The target is a PASTA domain-containing protein from Massilia, or possibly one domain of it, with this sequence: MLQPEQVIEARVSVEKLAPYLKQVDAAASGTFNAAKGVPATGGFLVVAIRPGQQSKFWLDFNPPLPPAVASGLIAAAQGVQPPPVNGGTVVLAMKYGVAGGKVPAGPIPSPAEWATVAKAAGKPLEIGDLVDRIWK

The starting design is a 91-residue, three-helix minibinder: NEEEEEEVIEAIRKMFEELFKKLKALIEEASNKYGLPSSAIIFIIDLMALRRKMQRTEDVEEAERLFEELLKMIPYFLRLLKEMMEEEENQ

Co-folded model of the target and the binder:
């Protein structure tokens, strides 16, 4: 997990978080099942949710998903209403293997957009703080 | 007897917590070794949701049901783990 359990439990009801993540997973699986010509790949769908029932997503697949599939995946995931969040941002990573690709073993995603912001900060950031800078 | 019921609930909570810790550690180890799919994080969040219900319950029958729910999650996870181990051996 990208954040301590204690942080997640303080910000969101895990009883509401679980069905939300199941719906996001269903949307992702539906996107992958409908896609054609996707090469074997694996990676992460990064999920961020914050106060005001807002959500944002990043992808870290290697090799990268085709642009149309990536856009469709993010749109499908964005269509799922997130649970209420209080006190800060919750960040989770979901792992996938697509078209026979291997699910990544490592727990830490590295979306390309994140590297730019991390470099600009000039120091290591906790994932929640990094996301807060990226997501305005 | 309210004192006896509280002692029973606390005993169930203790057994639940021990099993929860072992199961969570096993899921994390398997995820790191075999690269378990998105279901691993969802499974951990489901465990945390169940733990939260166990921590707040004051009803012996509910505590027993919650412990049974935790027990039912084990065969499902073990089957998933077995399938992933077989896949890894074939690569």

The target's site combines a helical surface (including E5, E9, V14, E15, L21, K22 and D25), a strand from L92 to Y96, and loop residues such as M1 and V103. Structures and outcomes here come from computation, and no affinity has been measured. Each candidate carries substitutions in the parent, the best binder so far. Residues below are the binder's unless marked as the target's.

## Candidate 1

The variant with P to M at position 37 and I to K at position 41 is predicted to bind far less tightly than the parent. Loop residue P37 only grazes the target, whereas I41 in helix 2 rests against target M1, L92 and M94. The variant cannot be placed reliably, plausibly because a charge suits this hydrophobic patch poorly.

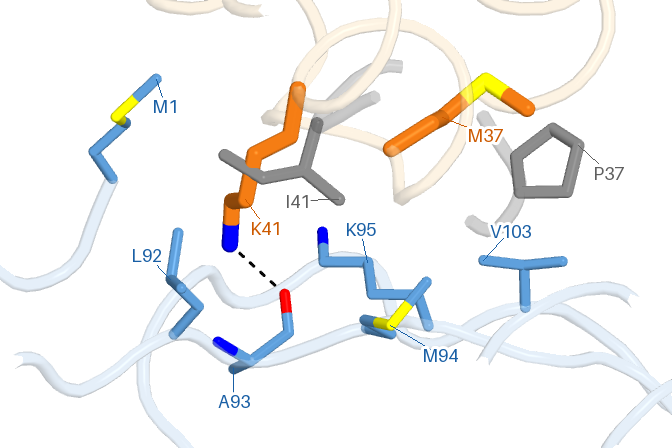
I to K at position 41 and P to M at position 37 near target M1, L92, M94 and V103, with old side chains gray, new ones orange and target residues blue. The close-ups each come from a single predicted structure, whose polar contacts are dashed; the description keeps to bonds found in a majority of the models.

## Candidate 2

With D to E at position 46 and L to A at position 47, the predicted binding outlook is positive. E46 keeps the salt bridge to target K22 and now also packs against it, perhaps through its extra methylene. Position 47 makes no lasting contact either way, while F20 gains contact with target E5. Both substitutions carry forward.

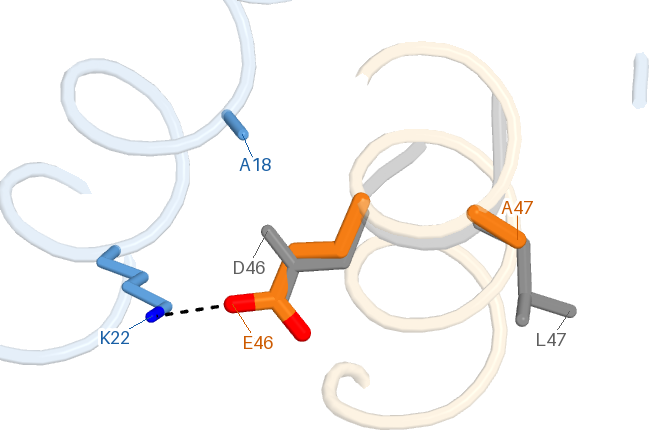
D to E at position 46 and L to A at position 47, with target A18 and K22.

## Candidate 3

For K to H at position 24 and K to G at position 53, predicted binding is far lower. In the parent, K24 forms a salt bridge with target E5, and K53 lies against target E15. No dependable pose emerges. Losing two positive charges beside glutamates may hurt, and glycine may also loosen helix 2.

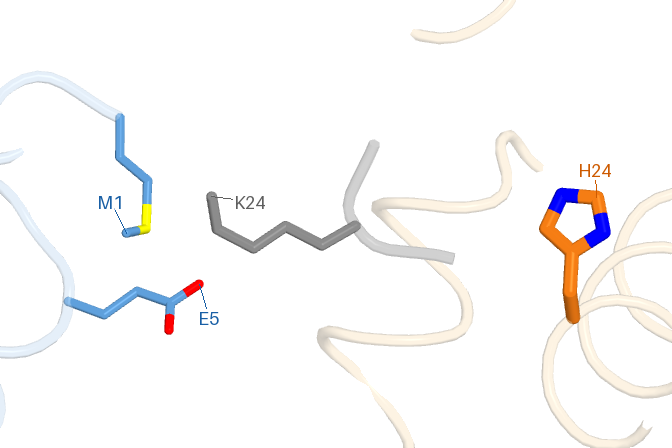
K to H at position 24, laid onto the parent's pose, with target M1 and E5.

## Candidate 4

The binder carrying N to K at position 32, R to Y at position 51 and K to L at position 53 shows a large loss of predicted affinity against the parent. N32 is peripheral, but R51 pairs with target E5 and E9, and K53 touches target E15. The variant's placement is uncertain, though lost charge complementarity is again a reasonable inference.

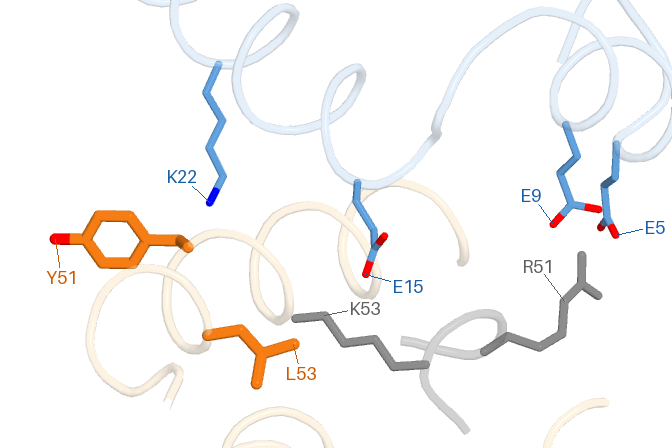
R to Y at position 51 and K to L at position 53, laid onto the parent's pose, with target E5, E9 and E15.

## Candidate 5

The sequence containing S to D at position 31 and P to A at position 75 is predicted to bind more tightly. S31 hydrogen-bonds to target K95, whereas the negatively charged D31 forms a salt bridge with it. Position 75 has no steady contact, but removing proline may stabilize helix 3, so either change could contribute. This becomes the parent.

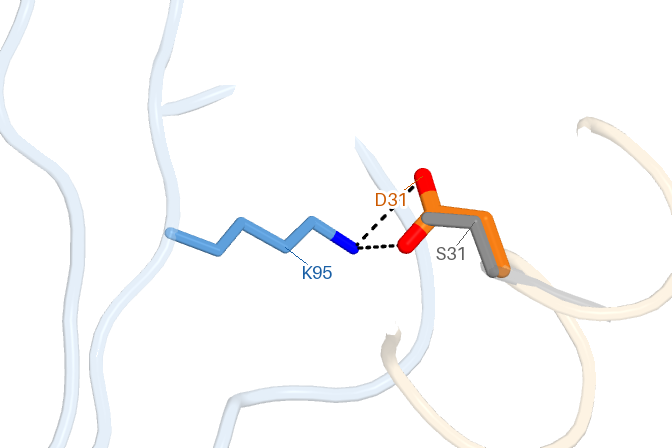
S to D at position 31, with target K95.

## Candidate 6

The variant with I to R at position 42 and M to K at position 48 is expected to bind less tightly than the parent. R42 gains a salt bridge to target D25 but sits near the like charge of target K22. K48 pairs with target E5 and E9 but loses methionine's contact with target M1. Repulsion and lost packing may outweigh the new bridges.

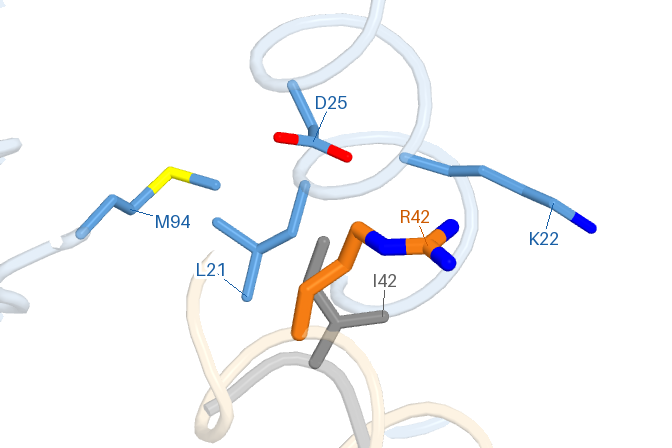
I to R at position 42, with target L21, K22 and D25.

## Candidate 7

With G to S at position 35, I to A at position 41 and I to M at position 42, the predicted outlook is negative. S35 adds a hydrogen bond to the backbone of target A105, and M42 reaches target M94. However, A41 scarcely meets target M1 and L92, where isoleucine packs, suggesting that alanine underfills the patch.

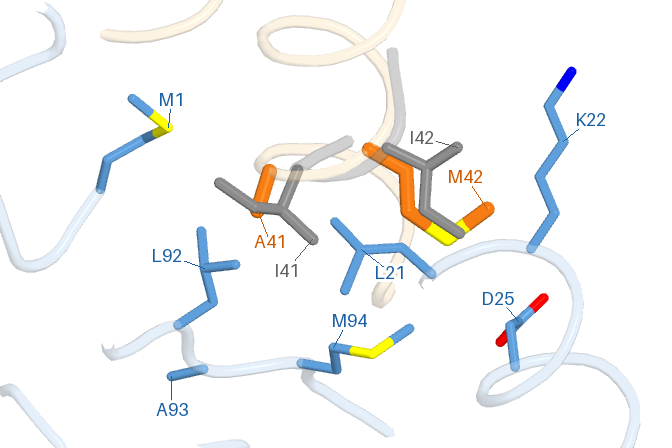
I to M at position 42 and I to A at position 41, with target M1, L21, L92 and M94.

## Candidate 8

For E to P at position 28 and M to Y at position 48, computed binding is lower. Y48 hydrogen-bonds to target E5 but drops the contact with target E9, and F20, K24 and I41 each lose some packing. Position 28 has little contact to lose, although proline could distort helix 1.

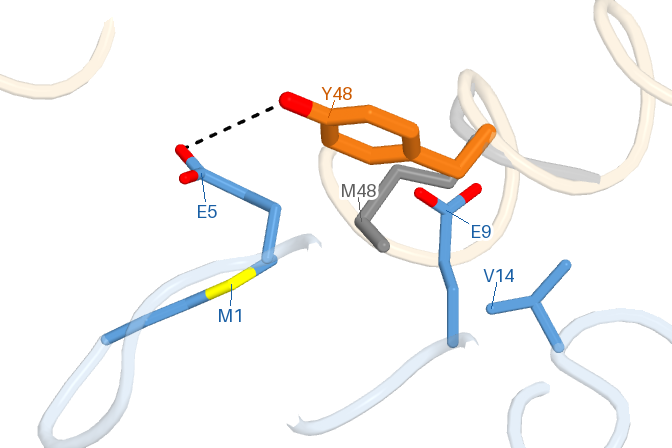
M to Y at position 48, with target M1, E5, E9 and V14.

## Candidate 9

Compared with the parent, the binder carrying P to L at position 37 and R to M at position 56 loses predicted affinity. L37 settles against target V103, but M56 gives up the salt bridge to target E15. That charge pair may be worth more than the added packing.

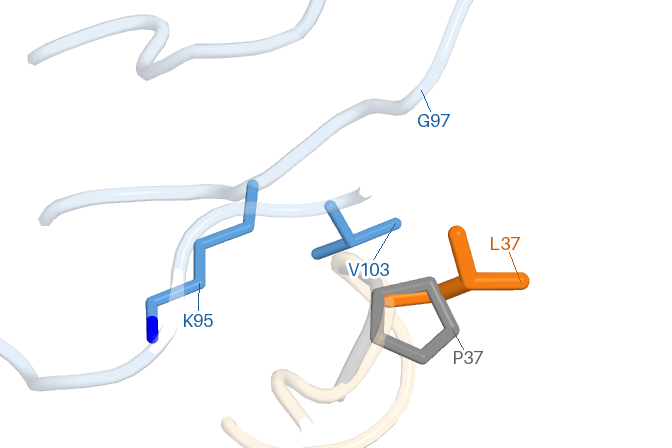
P to L at position 37, with target K95 and V103.

## Candidate 10

The sequence containing D to E at position 31 and I to K at position 44 is predicted to bind more loosely. E31 preserves the bridge to target K95. K44 still touches target M1 and adds a bridge to target E5, while F20 and R51 lose their contacts with that glutamate. The lysine may simply displace existing partners.

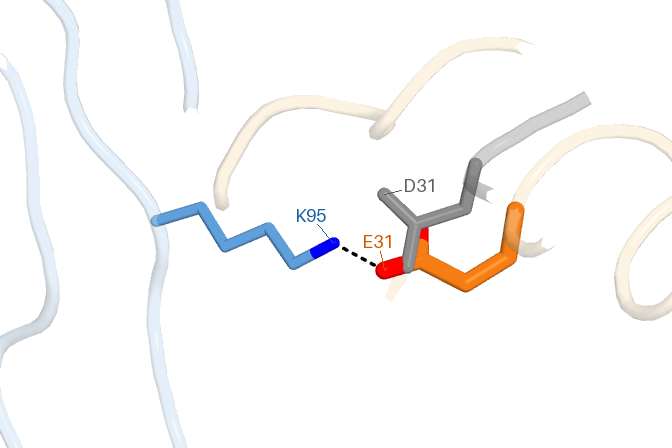
D to E at position 31, with target K95.

## Candidate 11

The variant with K to N at position 33 and R to M at position 51 is expected to bind less tightly than the parent. K33 only brushes target A105. The likelier cause is position 51, where uncharged methionine replaces the salt bridges to target E5 and E9 with no lasting contact.

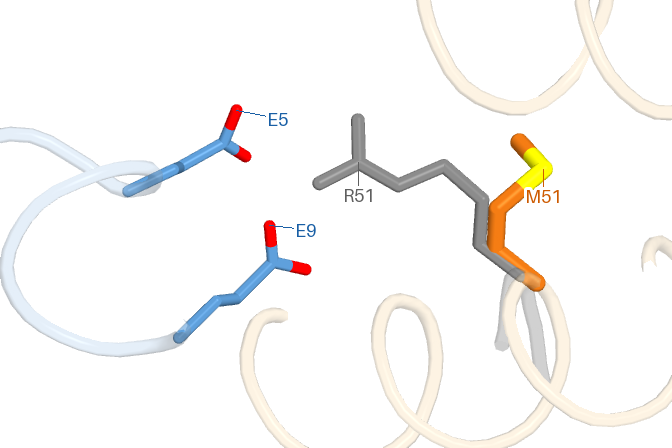
R to M at position 51, with target E5 and E9.

## Candidate 12

With F to Y at position 20 and S to A at position 38, the predicted outlook is neutral. Y20 adds a hydrogen bond to target E5. A38 loses one to target D25 but keeps its packing against target M94 and Y96 and its backbone hydrogen bond with target K95. E46 and R51 also lose some contact. Gains and losses seem to cancel, and the parent stays.

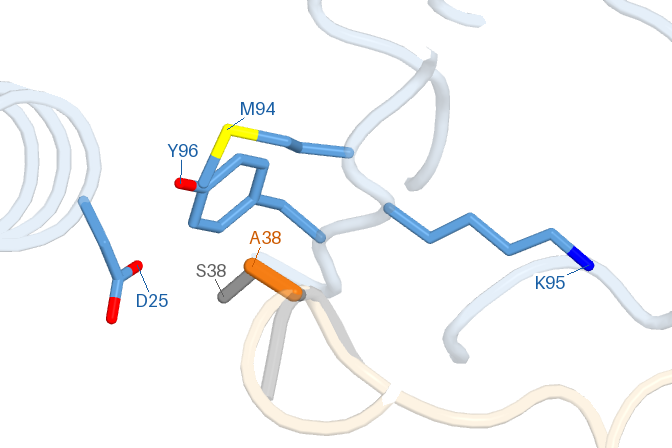
S to A at position 38, with target D25, M94, K95 and Y96.

## Candidate 13

For D to L at position 31 and R to F at position 51, predicted binding is far lower. The nonpolar replacements remove salt bridges to target K95, E5 and E9. A backbone hydrogen bond from L31 to target K95 and a new bridge from R52 to target E9 apparently cannot compensate.

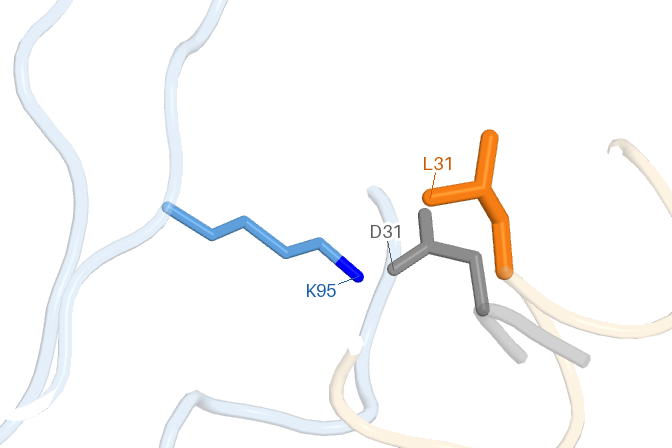
D to L at position 31, with target K95.

## Candidate 14

The binder carrying D to R at position 31 and M to K at position 48 shows a large loss of computed affinity. R31 no longer contacts target K95, consistent with charge repulsion. K48 again trades packing for salt bridges to target E5 and E9, this time losing both target M1 and V14.

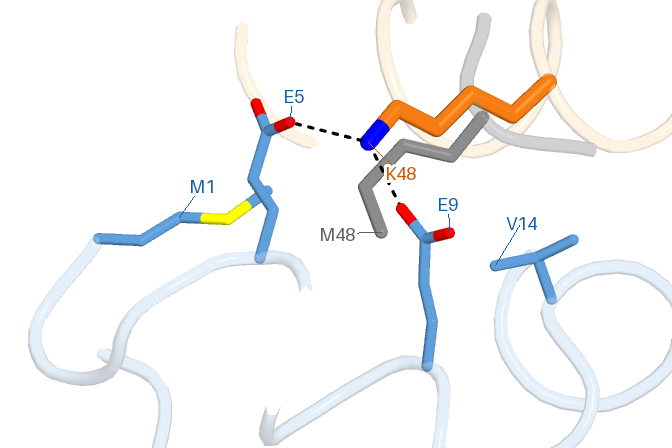
M to K at position 48, with target M1, E5, E9 and V14.

## Candidate 15

The sequence containing F to I at position 20, K to N at position 33 and E to A at position 46 is predicted to bind more loosely. I20 loses contact with target E5, and A46 loses both the salt bridge and the packing with target K22. Position 33 remains marginal, so the other two changes are the likelier causes.

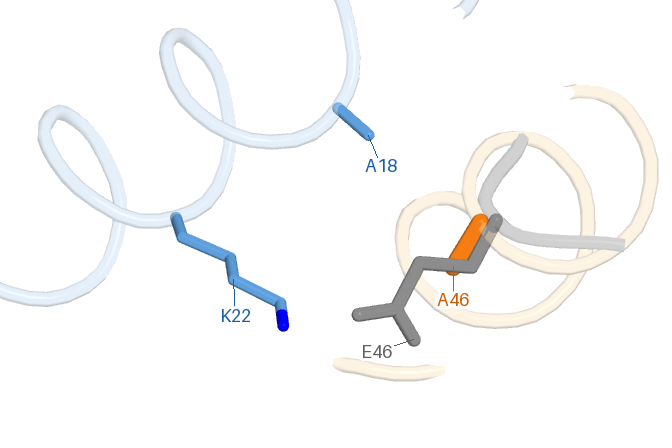
E to A at position 46, with target A18 and K22.

## Candidate 16

The variant with P to N at position 37, S to H at position 38 and A to F at position 49 is expected to bind less tightly. N37 meets target V103, H38 adds contacts with target D25 and K95, and F49 stays against target V14 and E15. Yet I42, E46 and K53 all lose packing, so the bulkier residues may disturb how helix 2 sits.

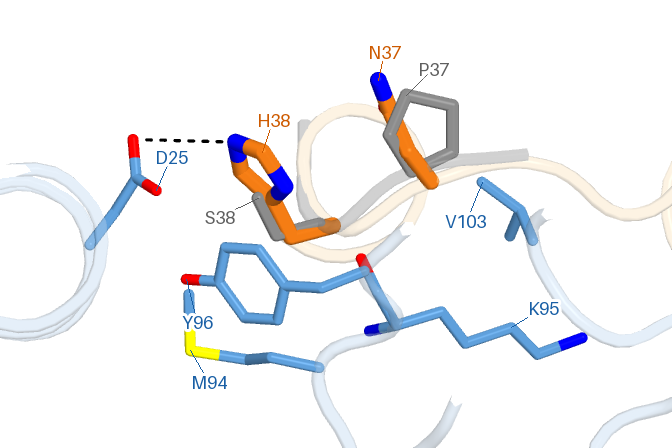
S to H at position 38 and P to N at position 37, with target D25, K95 and V103.

## Candidate 17

With D to T at position 31 and E to Y at position 46, the predicted outlook is strongly negative. T31 hardly reaches target K95, and Y46 lies against target A18 and K22 without a charge to offer. Losing both salt bridges to these lysines probably explains the drop.

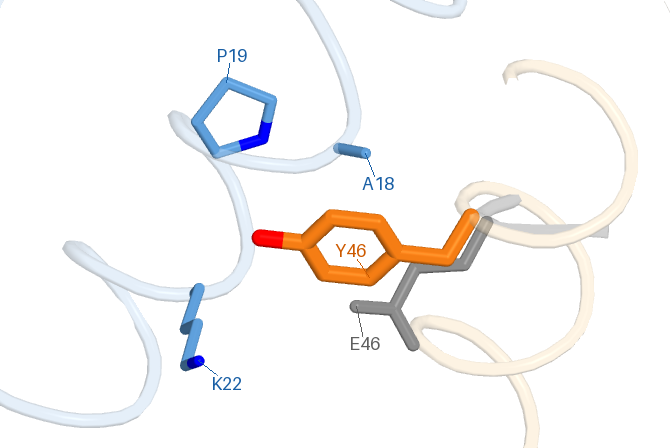
E to Y at position 46, with target A18 and K22.

## Candidate 18

For F to Y at position 20, S to A at position 38 and I to L at position 41, predicted binding is higher. Y20 and A38 behave as in candidate 12, where the pair is neutral, which points to leucine as the improvement in this background. L41 keeps contact with target M1 and L92 and adds target L21, perhaps because its different branching fits better. All three substitutions are kept.

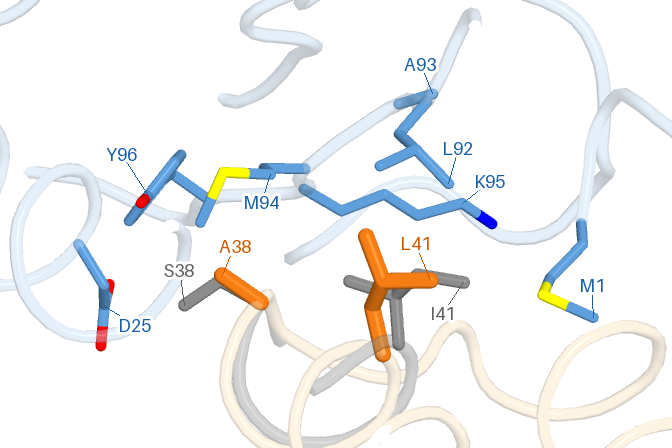
S to A at position 38 and I to L at position 41, with target M1, L92, M94 and Y96.

Candidate 18 is the best design overall, with a confidently modelled interface and far better predicted binding than the start. It combines its own substitutions with those of candidates 2 and 5: NEEEEEEVIEAIRKMFEELYKKLKALIEEADNKYGLPASALIFIIEAMALRRKMQRTEDVEEAERLFEELLKMIAYFLRLLKEMMEEEENQ

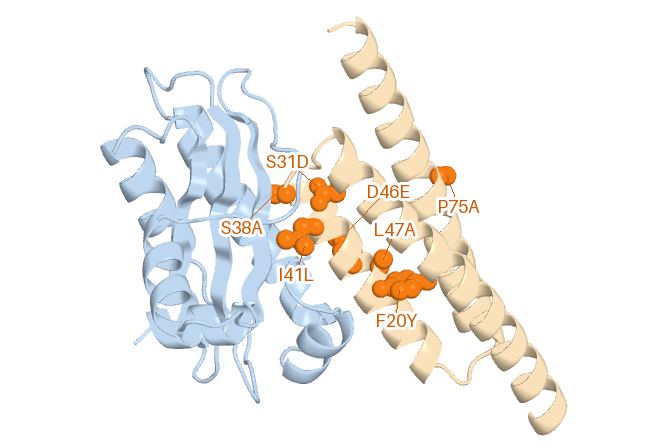
The final complex, with the target pale blue, the binder pale orange and side chains that differ from the start as orange spheres.

The predictions favor a hydrophobic face on helix 2: leucine at position 41 against target M1, L21 and L92, isoleucines at 42, 44 and 45, and methionine at 48. Small residues appear to suit position 49 and position 38, whose backbone pairs with the target strand.

Around this face, they favor acidic residues at 31 and 46 for target K95 and K22, basic residues at 24 and 56 for target E5 and E15, and an aromatic ring at 20 against target E5. R51 also seems worth keeping, since every candidate replacing it fares worse, although its salt bridges are absent from the final model.

Because substitutions come in groups, most of these preferences are inferences. The predictions argue against charging or shrinking the hydrophobic face, adding bulk at its small positions, putting proline or glycine into helices, and trading established packing for extra salt bridges.